The target was an At2g35280-like TPR domain-containing protein from Glycine subgen. Soja, possibly a single domain of it. Its binding site comprised several helices and adjoining loops, and the binder was a 70-residue, three-helix miniprotein.

Target sequence: MDDTGSTRPRICDGVIDDKPPILSLPSDLLEEIIAKAASKSSIDLVNIKLSCKDFLHASEANNVWKNVSLEDFPSGWYPHQTAIDFLQHCREKGNIDILYRDGVKEFCNYLVANVSGHEKLKYAAECDLKQAKYLYEIILLCSDDNETRQEGMQHLRDLVTNKCFLETKRSVFNFLGNF

Starting binder: MSERARKLRDYALGIAIRPMLAEPLSEEELERLVDRALDRYRAEEGDEDASRDEARRILGQIRDRLREVQ

This is the structural model for those sequences.
């Protein structure tokens, strides 16, 4: 009976990988991967949440909620309570798409023109949301300050170079139609 | 660069940006947007001294600069 260096026996051998390799990553890296997937598709985020407990847990990270794309949730009426709860949680976590939508509404609201809408658009643009970048750079073009106008023009030229300009412009125009 | 002019510009831009992105504005459409921007500014800021000529100039500048982007 030589149990001296005995560790607890590994029943079913702990090297059996019933976990996907992605789940062996540090949690911060897993959360970032999930946030990137969510930023492209909220449907993919839902599928991730339904796949296993580890993915569900990692998907609750604040940066996932902050970055999940709301493209599949057009502005307007939502009859299903689950969608309402999801969007409210996104808002509570500082979701960038919601911040952009709020900024546009406040900026274009005939009843209230306020600095808050401008600052929300600026922050969303700083977080690299293409629609916010396009709209905010147009705002810079209307500035009295020449240096600010040249900054806006350069950023818009960069958008043209990236081949997403026309789609971004169309998306902004369509969303502005709600106000 | 007065505070009045800056605020009026913000109201004007908020009102004008979508119609100006859609298509070039006629002078009649521009004049309607001037009236809307001025009315909104006066209602919200209580500044009845804001002149229509100033609002017209500001909206003209916005139109011209949006044309440069398009």
């Amino acid at each position: 009976m030589d149990d001296t260096g005995s560790t607890r026996p590994r029943i079913c051998d702990g090297v059996i990988d019933d976990k996907p390799p992605i789940l062996s990553l540090p949690s911060d890296l897993l959360e970032e991967i999930i946030a990137k997937a969510a930023s492209k598709s909220s449907i993919d985020l839902v599928n991730i949440k339904l796949s296993c407990k580890d993915f569900l847990h990692a998907s609750e990270a604040n940066n996932v909620w902050k970055n999940v794309s709301l493209e599949d949730f057009p502005s307007g009426w939502y009859p299903h309570q689950t969608a309402i709860d999801f969007l409210q949680h996104c808002r509570e976590k500082g979701n960038i798409d919601i911040l952009y939508r709020d900024g546009v509404k406040e900026f274009c609201n005939y009843l209230v023109a306020n600095v808050s809408g401008h600052e929300k658009l600026k922050y969303a643009a700083e977080c690299d949301l293409k629609q916010a970048k396009y709209l905010y750079e147009i705002i810079l073009l209307c500035s009295d300050d020449n240096e600010t106008r040249q900054e806006g023009m350069q950023h818009l030229r960069d958008l043209v170079t990236n081949k997403c300009f026309l789609e971004t412009k169309r998306s902004v125009f369509n969303f502005l139609g709600n106000f | 660069m007065s505070e009045r002019a800056r605020k009026l510009r913000d109201y004007a831009l908020g009102i004008a940006i979508r119609p100006m992105l859609a298509e070039p504005l006629s002078e009649e459409e521009l004049e309607r947007l001037v009236d809307r921007a001025l009315d909104r500014y006066r209602a919200e800021e209580g500044d009845e001294d804001a002149s229509r000529d100033e609002a017209r100039r500001i909206l003209g500048q916005i139109r011209d600069r949006l044309r440069e982007v398009q």

Nothing was tested at the bench: all structures and effects on binding were computed. Each step mutated the best design so far, termed the parent sequence.

## Step 1: R65D and E68P

In the binder's third helix, Arg65 hydrogen-bonded to the backbone of target Ser143 and lay against the like-charged Arg149, while Glu68 grazed target Met153. When R65D and E68P were applied, predicted binding weakened sharply. No reliable complex emerged. Aspartate may have been too short to replace arginine, and proline may have distorted the helix.

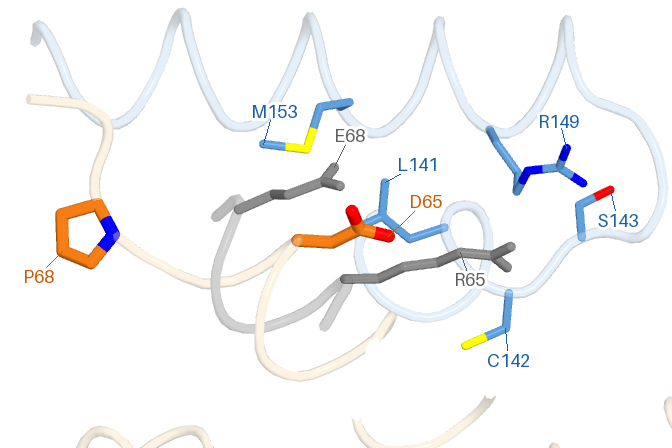
R65D and E68P near target Ser143, Arg149 and Met153, with old side chains gray, new ones orange and target residues blue. Each close-up shows one of several predicted models, with close polar atoms joined by dashes; the discussion ignores those that don't recur across predictions.

## Step 2: I15V and E44R

Binder Ile15, in the first helix, rested on target Tyr110, and Glu44, in the second, on Leu111. In predicted binding, I15V with E44R was about level with the parent sequence, which was retained. Val15 lost steady contact, whereas Arg44 hydrogen-bonded to the backbone of target Tyr110 and Leu111. Loss and gain perhaps cancelled.

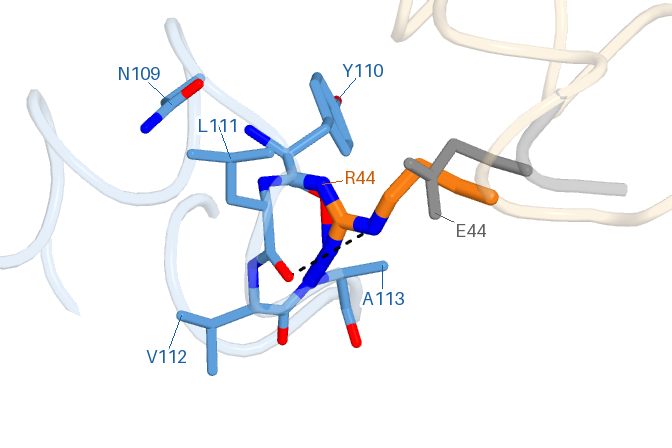
E44R beside target Tyr110, Leu111 and Ala113.

## Step 3: R65M and L66V

R65M removed the polar group that engaged target Ser143, and L66V shortened a side chain touching target Ile138. According to the prediction, this variant bound less well than the parent sequence. Its placement was uncertain, but methionine could not supply arginine's hydrogen bond, and valine has less reach and suits helices less than leucine.

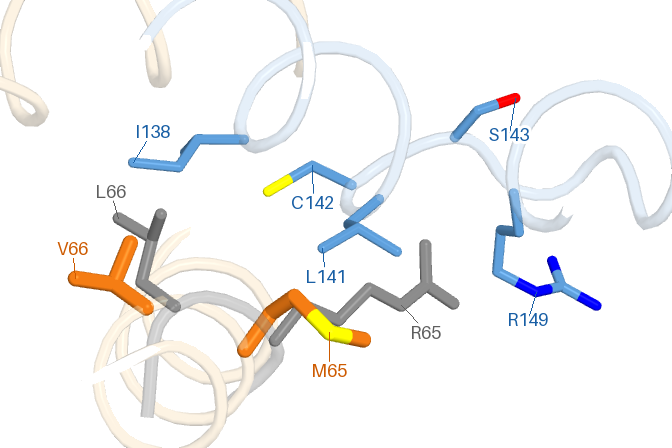
R65M and L66V near target Ile138, Ser143 and Arg149.

## Step 4: R18K, R40F and R65L

Binder Arg18 hydrogen-bonded to the backbone of target Phe173, Arg40 to that of Tyr110 and Leu111, and Arg65 to that of Ser143. With R18K, R40F and R65L, the binder was expected to bind less tightly. No dependable arrangement was found. Three backbone-binding guanidinium groups had disappeared together, so no single mutation could be blamed.

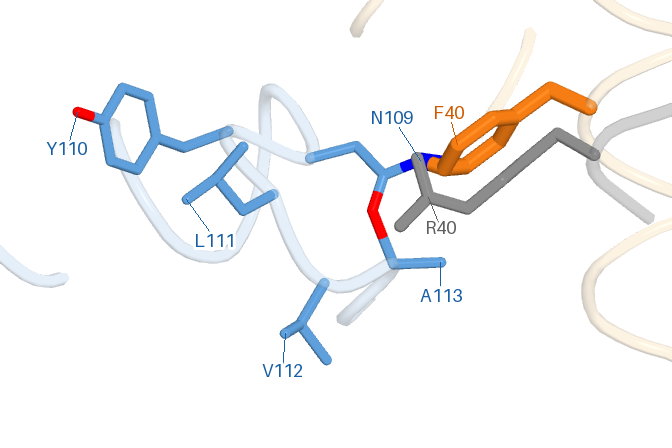
R40F beside target Tyr110, Leu111 and Val112.

## Step 5: I15L and R65E

I15L altered the branching of a side chain on target Tyr110, and R65E reversed the binder's charge beside target Arg149. The pair appeared, by computation, to hurt binding. Glutamate might have attracted Arg149, but cannot donate a hydrogen bond to a backbone carbonyl. The complex was too uncertain to confirm this explanation.

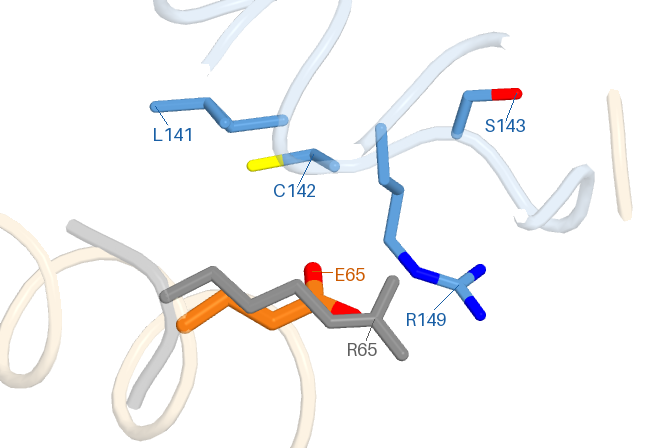
R65E near target Ser143 and Arg149.

## Step 6: I17Y and Q70E

Binder Ile17 sat against target Leu135, and the terminal Gln70 brushed target Lys169. When I17Y and Q70E were introduced, modelled binding fell steeply. The binder could not be placed with confidence; tyrosine may have been too bulky for this hydrophobic patch.

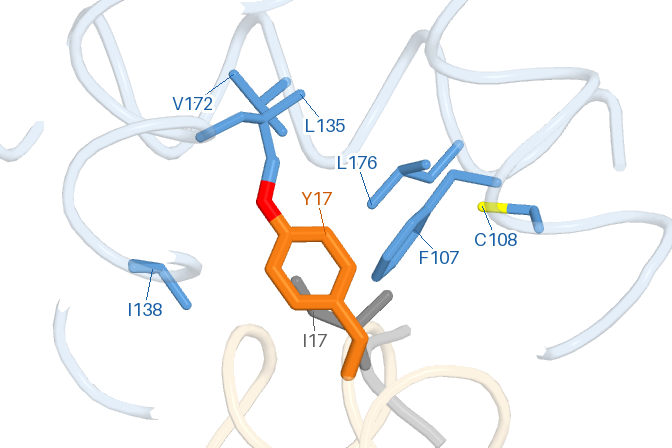
I17Y among target Phe107, Leu135, Ile138 and Leu176.

## Step 7: L21Y, R65W and Q70E

Binder Leu21 lightly touched a largely hydrophobic surface including target Ile138, Phe173 and Leu176, while Arg65 engaged Ser143 and Gln70 skirted Lys169. L21Y, R65W and Q70E together left predicted binding far inferior to that of the parent sequence. No trustworthy structure resulted, although crowding by either new aromatic ring was plausible.

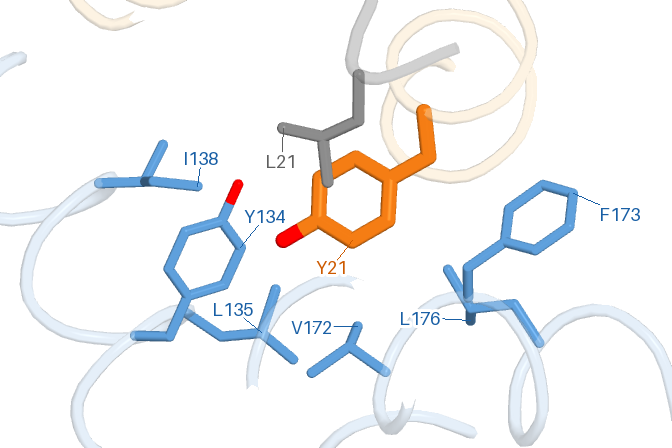
L21Y near target Tyr134, Ile138, Phe173 and Leu176.

## Step 8: I17V and Q70E

I17V trimmed the side chain on target Leu135, and Q70E again added a negative charge near target Lys169. The prediction had this variant binding much like the parent sequence, which stayed in place. Val17 only grazed target Phe107 and Leu176, and Glu70 made no lasting contact. The tolerance of Q70E here suggested that tyrosine had caused the loss in step 6.

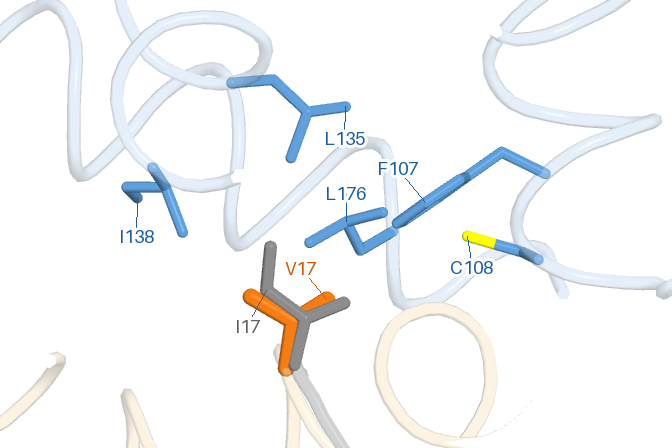
I17V among target Phe107, Leu135 and Leu176.

## Step 9: I15H, R18I and E44R

Binder Ile15 contacted target Tyr110, Arg18 lay across Phe173, Leu176 and Gly177, and Glu44 touched Leu111. With I15H, R18I and E44R, much weaker binding was expected. The binding geometry was unresolved. Since E44R had been tolerated earlier, suspicion fell on the more polar His15 and the loss of Arg18's hydrogen bond.

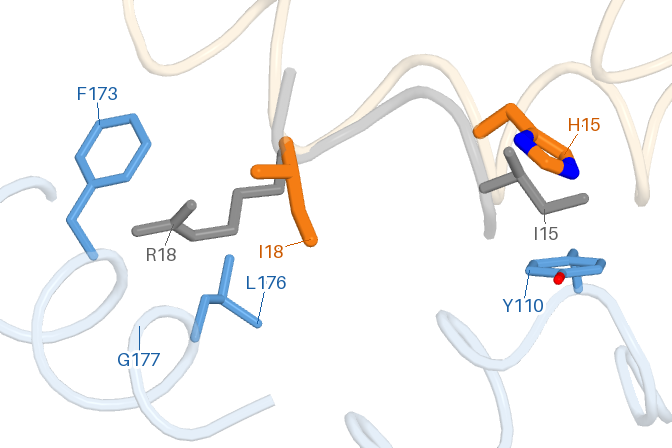
R18I and I15H near target Tyr110, Phe173 and Leu176.

## Step 10: Y11L and R65Q

Binder Tyr11 made only glancing contact with target Ala113, while Arg65 bridged Ser143 and Arg149. Computationally, Y11L with R65Q seemed to damage binding severely, and no convincing complex formed. Every variant lacking Arg65 had fared poorly, implying a need for arginine, although it was never replaced alone.

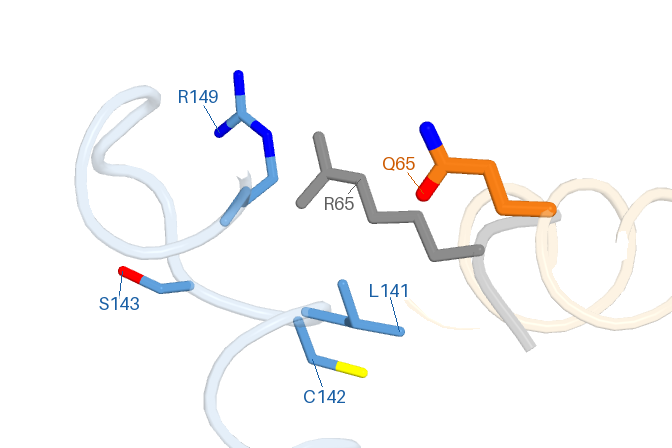
R65Q near target Ser143 and Arg149, with the variant superimposed on the earlier design's pose.

## Step 11: G14S and R40M

Binder Gly14 lay at the edge of contact with target Phe107 and Cys108, and Arg40 bound the loop from Tyr110 to Val112. When G14S and R40M were applied, predicted binding remained essentially unchanged, and neither was kept. Ser14 hydrogen-bonded to the backbone of target Phe107, while Met40 rested on Val112 and Ala113. The new bond may have offset those lost with arginine.

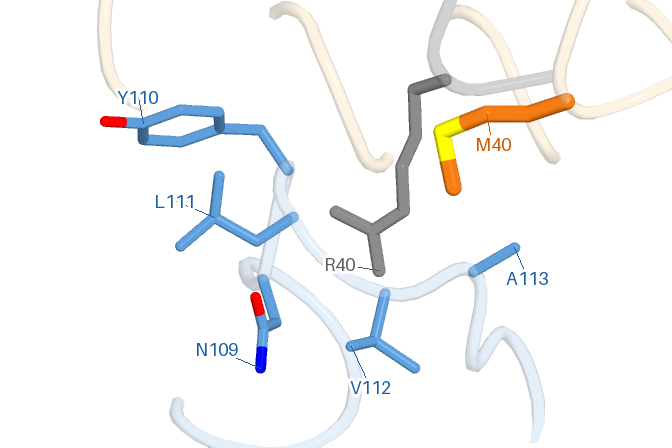
R40M beside target Val112 and Ala113.

## Step 12: A22N and R40Q

Binder Ala22 touched target Phe173, and Arg40 hydrogen-bonded to target Tyr110 and Leu111. A22N with R40Q made the binder superior in predicted binding, and this variant became the parent sequence. Asn22 had no persistent contact, but Gln40 lay on target Val112 and Ala113 and hydrogen-bonded to the latter's backbone. Binder Ile17 also reached target Cys108. A better fit along this loop possibly contributed, though neither mutation was isolated.

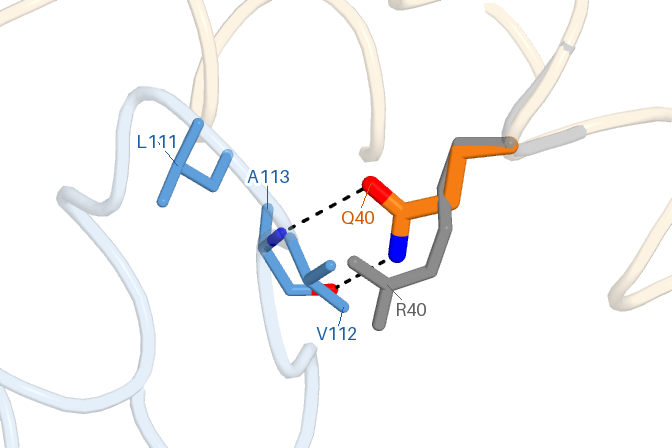
R40Q beside target Val112 and Ala113, with the old binder superimposed on the new pose.

## Step 13: R6K and Q70W

Binder Arg6 and Gln70 only skimmed target Asp144 and Lys169, respectively. According to the prediction, the R6K and Q70W variant bound about as well as the parent sequence, and it was not adopted. Lys6 lost contact, while Trp70 met target Phe173 and hydrogen-bonded through its backbone to Lys169. The contacts did not explain why these additions brought no benefit.

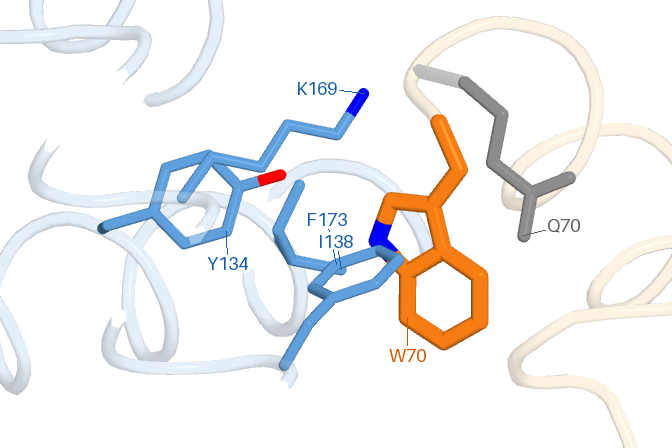
Q70W near target Lys169 and Phe173.

## Step 14: N22L and Q61E

Neither Asn22 nor Gln61 of the binder touched the target consistently. With N22L and Q61E, tighter binding was expected, and both were carried forward. Leu22 settled against target Leu176 and Gly177, while Glu61 remained out of contact. Leucine's cover of a nonpolar surface was the likelier cause, although an indirect effect of Glu61 remained possible.

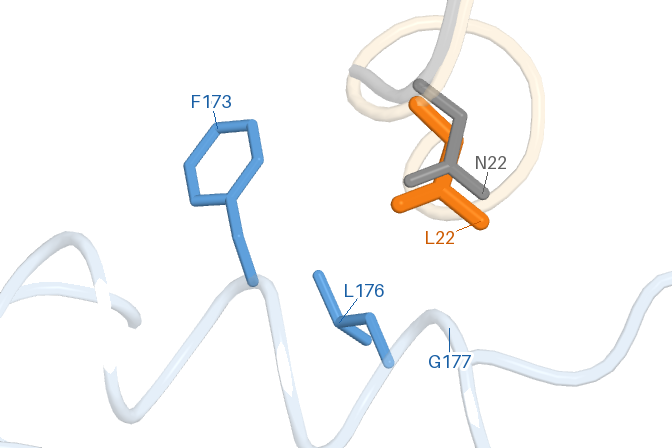
N22L beside target Phe173, Leu176 and Gly177.

## Step 15: D10F, Q40R and A43E

Binder Asp10 grazed target Phe107 and Val115, Gln40 engaged Val112 and Ala113, and Ala43 had no stable contact. In the model, D10F, Q40R and A43E together helped binding, and all were kept. Phe10 nestled among target Phe107, Asn114, Val115 and His118. The restored Arg40 hydrogen-bonded to the backbone of target Val112 and Ala113, and binder Arg36 to that of Tyr110; Glu43 made no steady contact. Replacing a carboxylate with a ring on a largely nonpolar patch probably helped, as may the added hydrogen bonds.

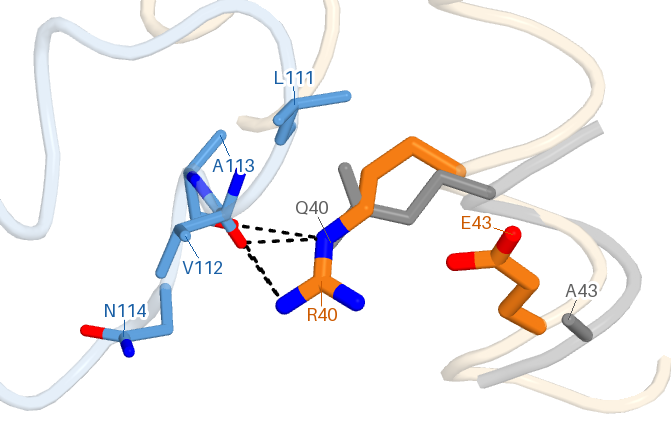
Q40R and A43E near target Val112, Ala113 and Asn114.

## What the predictions favored

Step 15 gave the best design, with a confidently modelled interface and predicted binding far better than at the start. Its net mutations were D10F, A22L, A43E and Q61E.

Final binder: MSERARKLRFYALGIAIRPMLLEPLSEEELERLVDRALDRYREEEGDEDASRDEARRILGEIRDRLREVQ

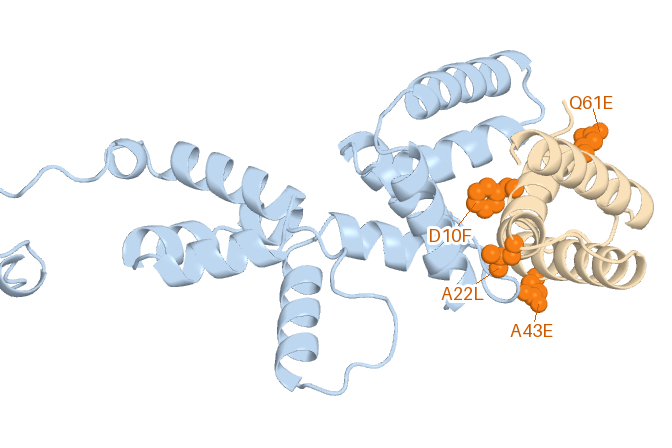
The final complex, with the target pale blue, the binder pale orange and side chains differing from the start as orange spheres.

The predictions favored hydrophobic side chains along the binder's first helix: Phe10 and Leu13 at target Phe107, Ile15 at Tyr110, Ile17 at Cys108, and Leu21 and Leu22 over Phe173 and Leu176. In the third helix, Ile62, Leu66 and Val69 covered target Leu141 and Cys142.

They also favored long hydrogen-bond donors facing the target's backbone: binder Arg9 at Cys142, Arg18 at Leu176 and Phe179, and Arg36 and Arg40 along Tyr110 to Ala113. Position 40 also accommodated glutamine or methionine. Arg65 appeared worth keeping despite the nearby target Arg149, although its hydrogen bond to Ser143 was absent from the final model.

The changes to avoid, each inferred from combined mutations, were replacement of Arg18 or Arg65, tyrosine at position 17 or 21, and proline within the third helix.